Substitutions in a minibinder against a DUF551 domain-containing protein

Target, a DUF551 domain-containing protein from a marine sediment metagenome: MNECKWISADHLPPNVDYGWSDRVLICQFKPGDLHPMLLLASYNFPSGEWRSAMGIIENVTHWQPLPDYPREEGR

Starting binder, 89 residues: MRRLSERERGERELDEAAERMMEKLERLAKEVEDDKAARELARYLRKEVESSGLSPAYKADLISILREIERRGLEAFRRFLEIWRRNRQ

A model of the two together, with the target as the first chain:
Amino acid sequence: MNECKWISADHLPPNVDYGWSDRVLICQFKPGDLHPMLLLASYNFPSGEWRSAMGIIENVTHWQPLPDYPREEGR
Amino acid sequence: MRRLSERERGERELDEAAERMMEKLERLAKEVEDDKAARELARYLRKEVESSGLSPAYKADLISILREIERRGLEAFRRFLEIWRRNRQ
């Protein structure tokens, strides 16, 4: 019973990499859409833009964090 | 000369891979006329991305696009082509 919730894009993911957020799942919902499109993107604070593998994504309405993968950074 | 961060280097590699994937989608766009065709093409390309030499993070980015096409069919296919074409100007 996971209660991951969509966060409004009025609240941005944190700046964790020199002006970039971590990658998150975004929800793009253009006027007239019946359903949102879901894809991965990061927010760039200097530009104010959401960027995906296809470039700038407009009309981002919501986002949610991705689960962290286990990482074993040297011991 | 500006020092390239590891992120900047990775972004270039991902951009090149995304360009190759989207060029394939665009070439075959005339043959994709319904949801079934869109999903089948996306599944085929996802298999190619999964077998590629890209890092897992970059594969995840590309696979997220292809999985959305598998989920939404033609609507997603057309949307991502539109986004890509607009960003290539």

The site combined nonpolar strand residues of the target (Met37 to Leu40) with loops bearing Trp20, Arg23, Asp33, Ala53 and Met54. The binder engaged it through helices 1, 3 and 4, gathering Met22, Ile65, Phe80 and Ile83 around target Met54. All structures and outcomes were computed, and none was confirmed by experiment. Each variant was made from and compared with the best design so far, termed the reference, which was initially the starting binder.

Variant 1. Isoleucine in place of Glu68, with histidine in place of Asn87, weakened the modelled interface. In the reference, Glu68 on helix 3 had hydrogen-bonded to the backbone of target Leu38, and Asn87 on helix 4 to that of target Ile56. The variant could not be placed reliably on the target. An isoleucine side chain cannot hydrogen-bond, and histidine differs from asparagine in shape, so either change could have been responsible.

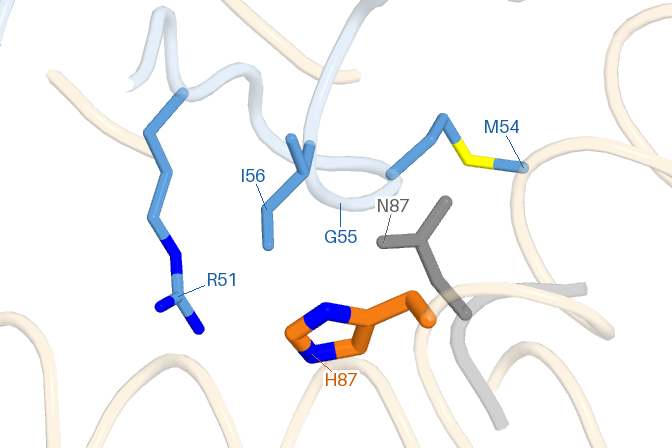
Histidine in place of binder Asn87 near target Met54, Gly55 and Ile56, with the old side chain gray, the new one orange and target residues blue. Only one of the repeated predictions is pictured each time, with dashes for its possible hydrogen bonds; some don't hold up in repeat predictions, and the text doesn't count them.

Variant 2. With leucine in place of Asn87, predicted affinity decreased. The asparagine had rested against target Gly55 and Ile56, and no dependable binding geometry emerged without it. Leucine is similar in size but lacks the amide, which suggested that hydrogen bonding to this loop's backbone mattered more than simply filling the space.

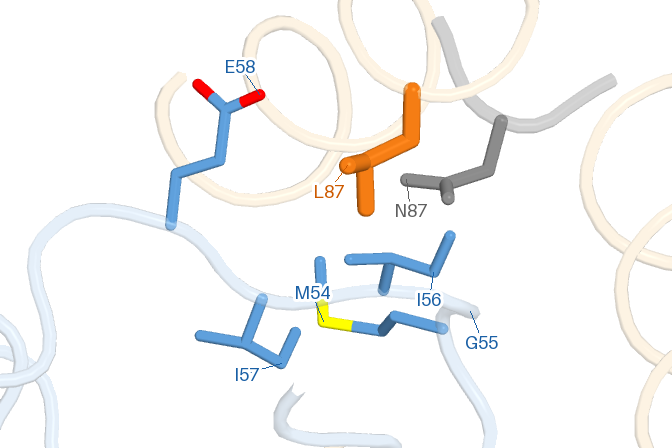
Leucine in place of binder Asn87, beside the target loop from Met54 to Glu58.

Variant 3. Tyrosine in place of Asp61 and leucine in place of Arg72 gave what was predicted to be a poorer binder. Both helix 3 residues had made polar contacts, Asp61 a salt bridge with target Arg23 and Arg72 a hydrogen bond to the backbone of target Pro36. Neither replacement could supply the same chemistry, a plausible cause of the decline, although the variant's placement was uncertain.

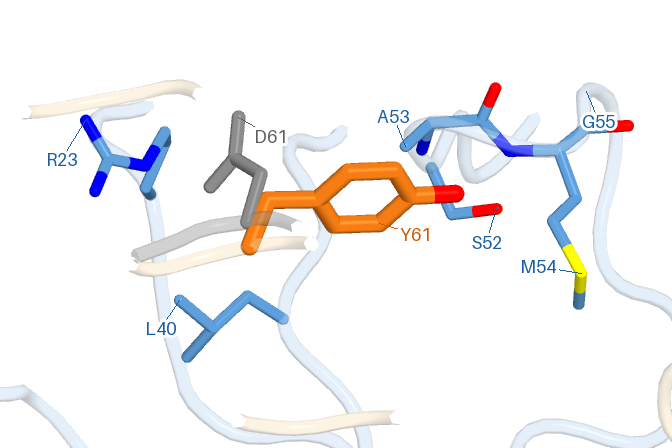
Tyrosine in place of binder Asp61, overlaid on the reference pose near target Arg23, Leu40 and Ala53.

Variant 4. The design with phenylalanine in place of Met22 and lysine in place of Arg72 was expected to bind better, and became the reference. Phe22 on helix 1 lay against target Met54, as the methionine had. Lys72 kept the hydrogen bond to the backbone of target Pro36, while its packing moved from target His35 to Met37. A rigid aromatic ring may have suited Met54 better than a flexible chain, but the two substitutions were not separated.

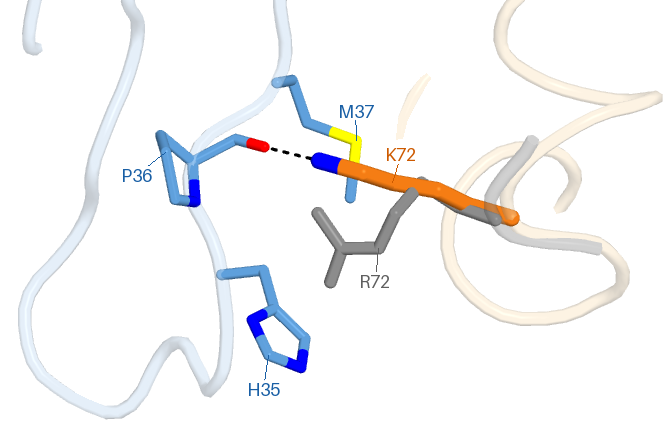
Lysine in place of binder Arg72, with target His35, Pro36 and Met37.

Variant 5. According to the model, tyrosine in place of Phe22 and serine in place of Arg79 greatly weakened the interface. Arg79 on helix 4 had formed a salt bridge with target Asp33, hydrogen-bonded to Gln28 and lain along Lys30 and Met37. Serine was probably too short to do the same, while tyrosine added a hydroxyl to a ring that had faced nonpolar target Met54. No trustworthy structure was available to distinguish these effects.

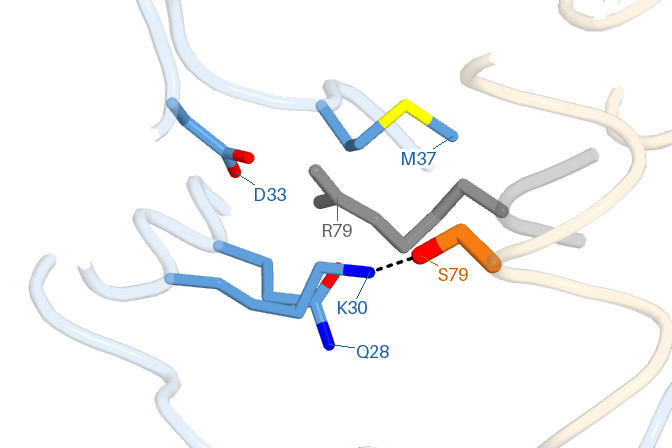
Serine in place of binder Arg79, with target Gln28, Lys30, Asp33 and Met37.

Variant 6. With glutamate in place of Asp61, computed affinity increased, and the substitution was carried forward. Glu61 retained the salt bridge with target Arg23 and also reached target Ala53, touching it and hydrogen-bonding to its backbone. The binder shifted, bringing its Arg9 against target Trp20 and its Glu11 into a salt bridge with Arg23. One extra methylene thus appeared to provide useful reach while preserving the charge pair.

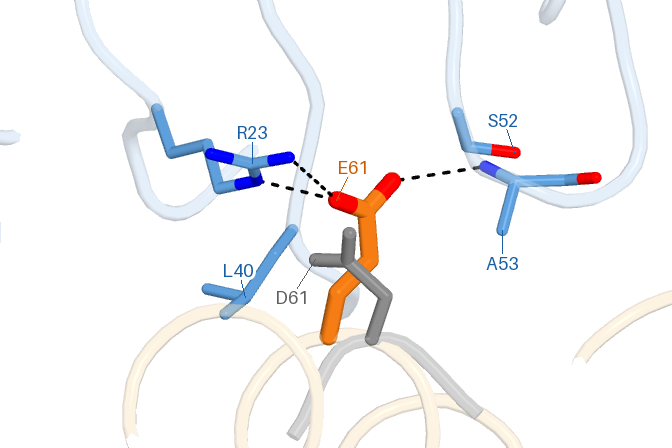
Glutamate in place of binder Asp61, with target Arg23, Leu40, Ser52 and Ala53.

Variant 7. Isoleucine in place of Phe80 gave a binder predicted to be on par with the reference, and was not retained. The ring on helix 4 had spanned target Met37, Leu39 and Met54, whereas isoleucine reached only Met37. Nearby contacts rearranged: binder Arg79 gained a hydrogen bond to the backbone of target His35, and binder Ile83 parted from target Ile57. The aromatic ring therefore seemed dispensable, perhaps because neighbouring residues compensated.

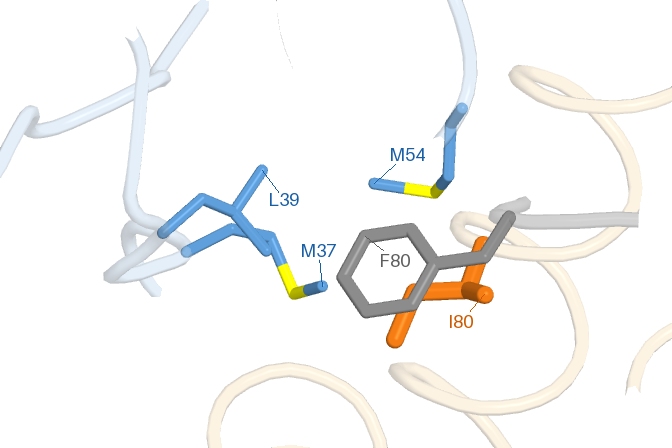
Isoleucine in place of binder Phe80, with target Met37, Leu39 and Met54.

Variant 8. The design with tyrosine in place of Ser5 and asparagine in place of Glu75 was expected to bind less well. Position 5, in a binder loop, made no persistent contact in either form. Asn75 removed a negative charge close to target Asp33 but only grazed target Met37, against which glutamate had packed, and binder Ile83 lost contact with target Ile57. The lost packing may have outweighed any relief of repulsion.

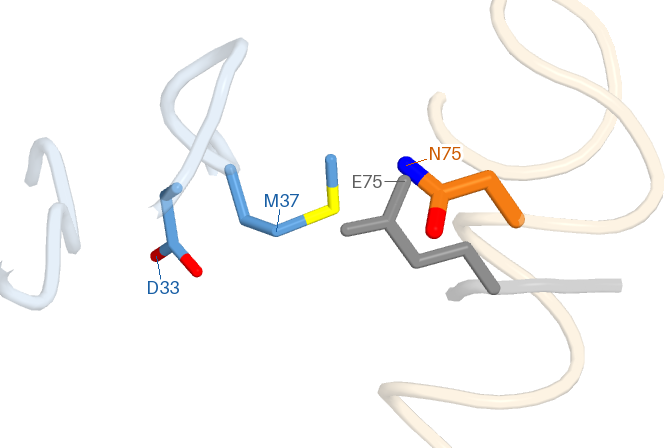
Asparagine in place of binder Glu75, with target Asp33 and Met37.

Variant 9. Asparagine in place of Ala60, with lysine in place of Glu61, severely weakened the modelled interface. Ala60 had only brushed target Leu40, whereas Glu61 had paired with target Arg23. The variant found no well-defined position on the target. Turning that attraction into repulsion was the simplest explanation, though the larger residue at position 60 may have contributed.

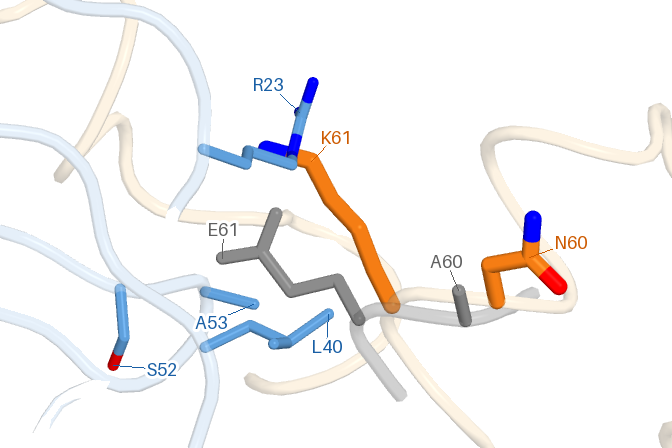
Lysine in place of binder Glu61 and asparagine in place of Ala60, overlaid on the reference pose near target Arg23, Leu40 and Ala53.

Variant 10. With arginine in place of Ser64 and glutamate in place of Phe80, predicted affinity fell sharply. Ser64 on helix 3 had sat close enough to the target strand to hydrogen-bond to the backbone of Leu40. Arginine may have been too large there, and glutamate would have brought a charge among target Met37, Leu39 and Met54. The complex was too uncertain to confirm either reading.

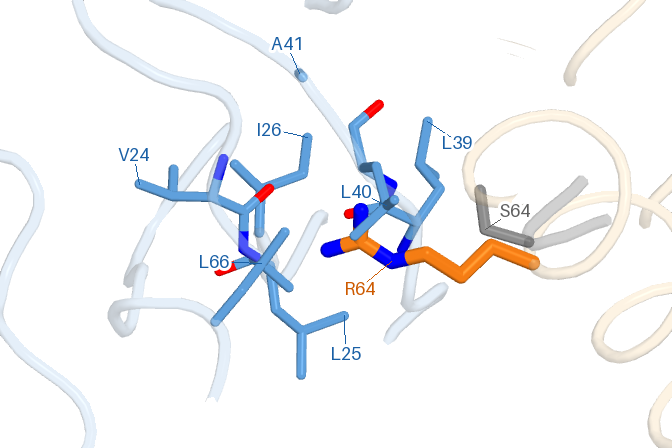
Arginine in place of binder Ser64, overlaid on the reference pose near target Leu25, Leu39 and Leu40.

Variant 11. Tyrosine in place of Arg7 and glutamate in place of Leu14 were predicted to make a much poorer binder. On helix 1, Tyr7 settled against target Trp20, which arginine had scarcely reached in the reference, but Glu14 gave up the leucine's contact with target Ala53. The binder shifted, separating its Arg9 from Trp20 and its Glu11 from target Arg23. A carboxylate was probably a poor partner for the alanine methyl group, although the tyrosine could also have driven the shift.

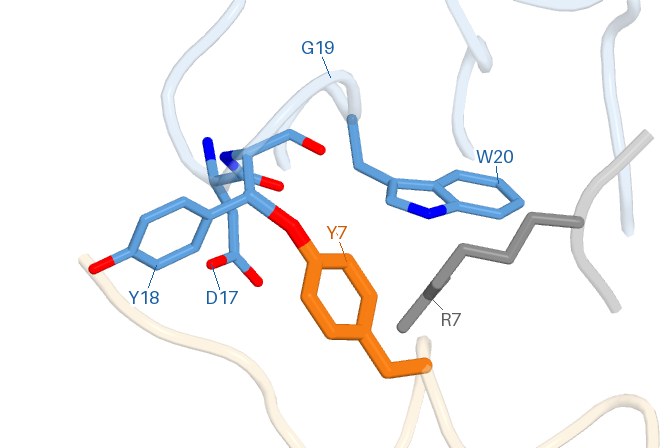
Tyrosine in place of binder Arg7 near target Asp17, Tyr18 and Trp20, with the reference binder overlaid on the new pose.

Variant 12. The design with aspartate in place of Ser64 and glutamate in place of Ile83 was expected to bind far worse. Ser64 had adjoined target Leu40, and Ile83 on helix 4 had covered target Met54 and Ile57. No reliable arrangement was obtained. Both substitutions introduced carboxylates where the target was nonpolar, so the cost of removing water from these charges was a likely cause.

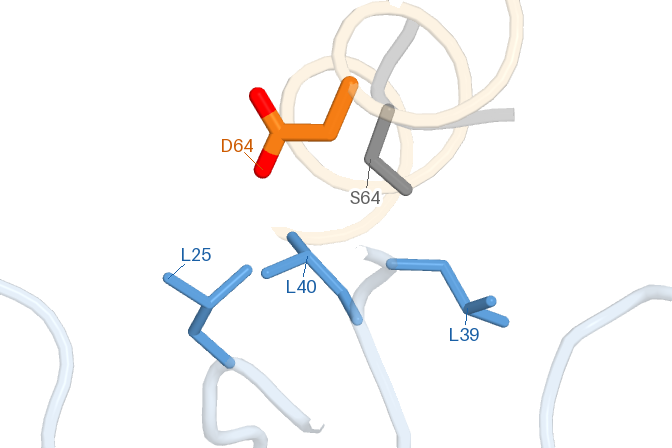
Aspartate in place of binder Ser64, overlaid on the reference pose near target Leu25, Leu39 and Leu40.

Variant 13. In the model, aspartate in place of Glu11 and leucine in place of Ala18 greatly weakened the interface. Glu11 had formed a salt bridge with target Arg23, and Ala18 had fitted against target Ala53. The shorter acid may have fallen out of reach, or leucine may have pushed helix 1 away from the target loop. With the binder's position unresolved, both remained possible.

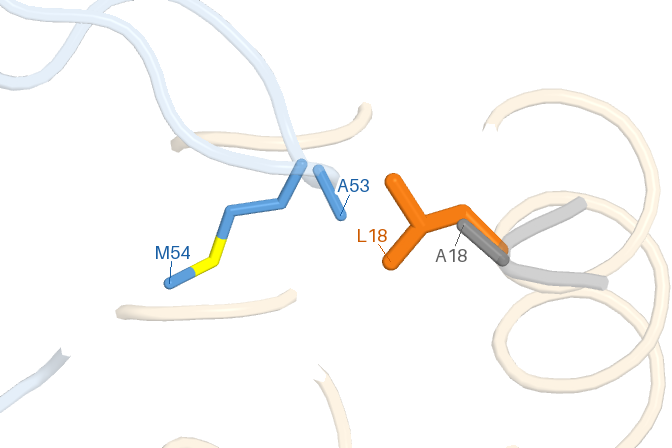
Leucine in place of binder Ala18, overlaid on the reference pose near target Ala53 and Met54.

Variant 14. With methionine in place of Glu68 and leucine in place of Phe80, computed affinity dropped steeply. Glu68 had lain across target Met37 and Leu38, and methionine could not be expected to reproduce its hydrogen bond to the strand backbone. The earlier tolerance of isoleucine at position 80 cast suspicion on position 68. However, leucine branches differently from isoleucine, and the variant yielded no dependable structure.

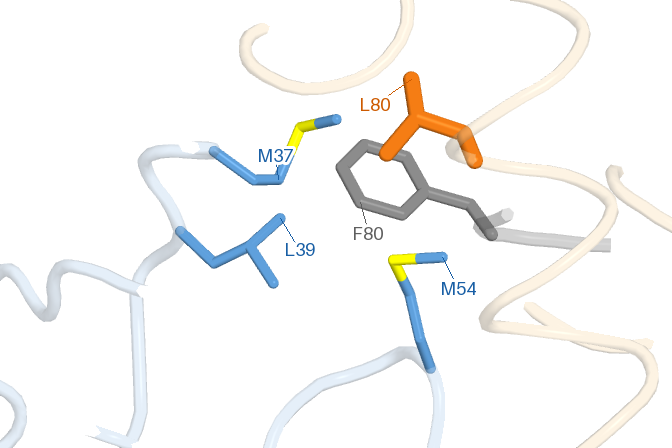
Leucine in place of binder Phe80, with target Met37, Leu39 and Met54.

Variant 15. Arginine in place of Tyr58 and tryptophan in place of Phe80 gave a predicted binder far poorer than the reference. Tyr58 on helix 3 had leaned on target Arg23, so an arginine there risked charge repulsion. Tryptophan may also have overfilled the space between target Met37, Leu39 and Met54. The new contacts could not be assigned with confidence.

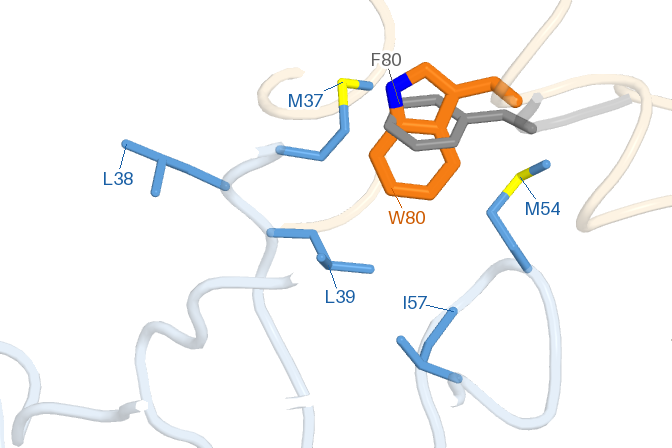
Tryptophan in place of binder Phe80, with target Met37, Leu39, Met54 and Ile57.

Variant 16. The design with glutamine in place of Glu11 and histidine in place of Lys72 was expected to bind better, and became the reference. Gln11 lost the salt bridge with target Arg23, and His72 traded the hydrogen bond to target Pro36 for packing against His35 and Met37. Near the binder's N terminus, Arg3 met target Tyr18, Ser5 met target Asp17, and the Glu6 backbone hydrogen-bonded to Asp17. These gains may have outweighed the losses, which included binder Arg9 leaving target Trp20, but neither substitution could be credited alone.

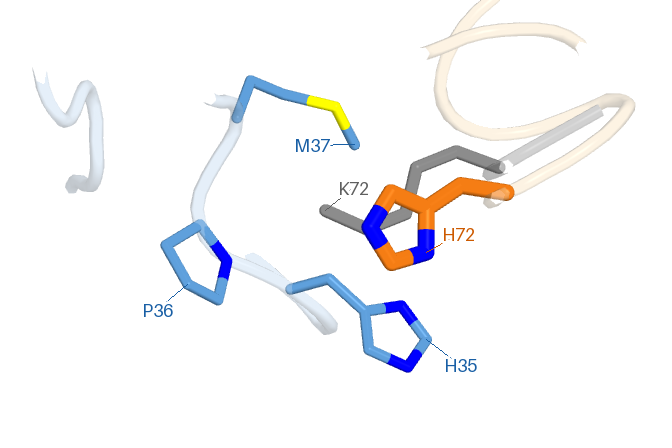
Histidine in place of binder Lys72, with target His35, Pro36 and Met37.

Variant 17. Asparagine in place of Tyr58, with threonine in place of Ser64, strengthened the modelled interface, and both were carried forward. Asn58 hydrogen-bonded to target Arg23, with which tyrosine had by then made only marginal contact. Thr64 lacked the serine's hydrogen bond to the backbone of target Leu40 but nestled against both Leu39 and Leu40, consistent with its added methyl group suiting this nonpolar strand. Binder Arg86 also gained a salt bridge with target Glu58. The share due to each substitution was unknown.

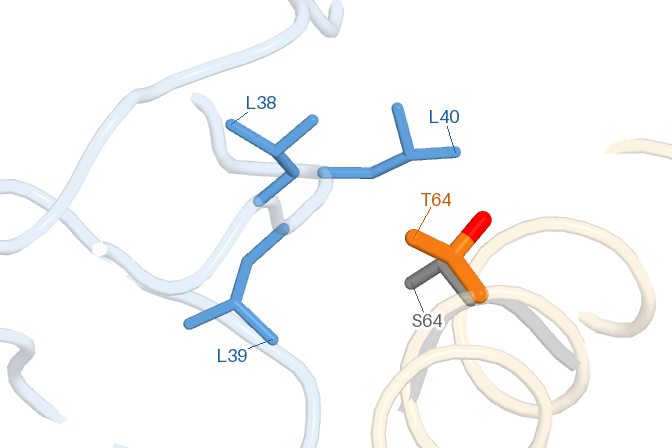
Threonine in place of binder Ser64, with target Leu38, Leu39 and Leu40.

Variant 18. With threonine in place of Ser5 and valine in place of Phe80, predicted affinity was roughly maintained, and the reference stood. Thr5 lost the serine's contacts with target Asp17 and Tyr18, and Val80 kept target Met54 but no longer reached Met37 or Leu39. The backbone of binder Ala57 gained a hydrogen bond to target Arg23, but the contacts did not fully explain why the lost packing cost so little.

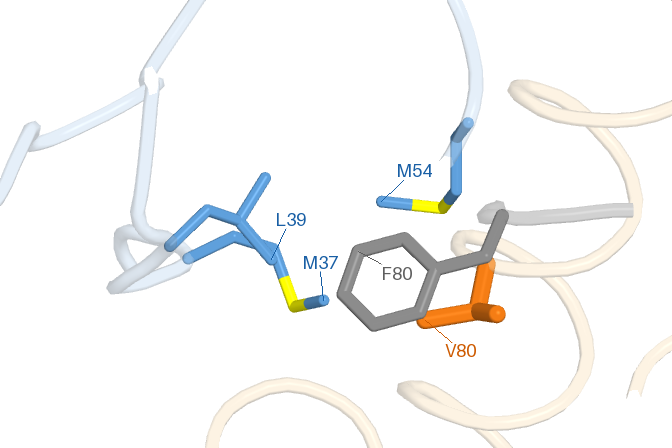
Valine in place of binder Phe80, with target Met37, Leu39 and Met54.

Variant 19. Serine in place of Gly10 and valine in place of Phe80 gave a binder computed to be about equal to the reference, which was kept. Neither residue at position 10 engaged the target consistently, and Val80 only skimmed target Met37 and Met54. Binder Arg7 exchanged a hydrogen bond to target Ser42 for a salt bridge with Asp17. The result again suggested that extensive packing at position 80 was not required.

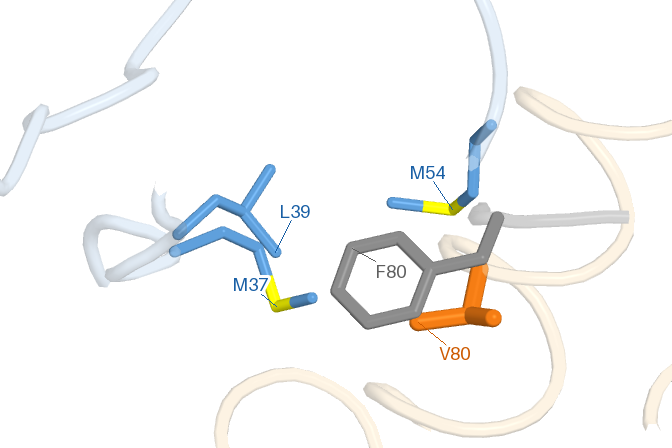
Valine in place of binder Phe80, beside target Met37, Leu39 and Met54.

The best design overall was variant 17: MRRLSERERGQRELDEAAERMFEKLERLAKEVEDDKAARELARYLRKEVESSGLSPANKAELITILREIERHGLEAFRRFLEIWRRNRQ

It differed from the start by Gln11, Phe22, Asn58, Glu61, Thr64 and His72. Its interface was modelled with confidence, and it was predicted to bind far better than the starting design.

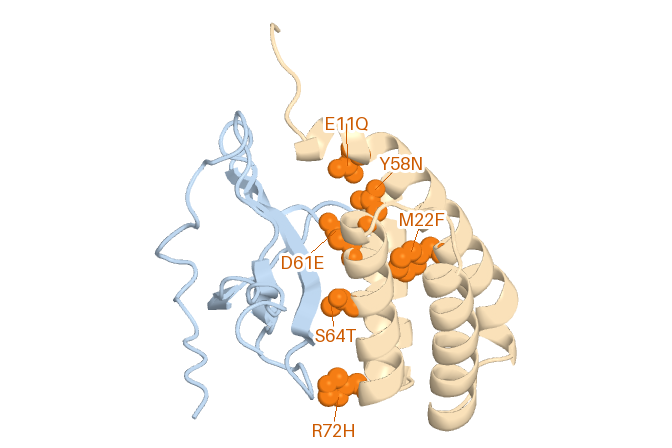
The whole final complex, with the target pale blue, the binder pale orange and side chains that differ from the start as orange spheres.

Overall, the predictions favored a nonpolar centre surrounded by polar contacts. Binder Phe22, Ile65, Phe80 and Ile83 enclosed target Met54, Leu14 and the small Ala18 met target Ala53, and a compact, uncharged Thr64 fitted against target Leu39 and Leu40. Position 80 tolerated isoleucine or valine. Target Arg23 was best served by glutamate at binder position 61, the only gain traced to a single substitution, accompanied by asparagine at 58. The favored design also kept Glu68 and Asn87 as hydrogen-bonding partners for the target backbone, paired Arg79 and Arg86 with target Asp33 and Glu58, and set His72 and Glu75 against target His35 and Met37.

The predictions disfavored leucine at binder position 87. Less directly, because the substitutions came in pairs, they argued against acidic residues at 14, 64, 80 or 83, positive charges at 58 or 61, markedly larger side chains at 18, 64 or 80, nonpolar residues at 68, and shorter side chains at 75 or 79.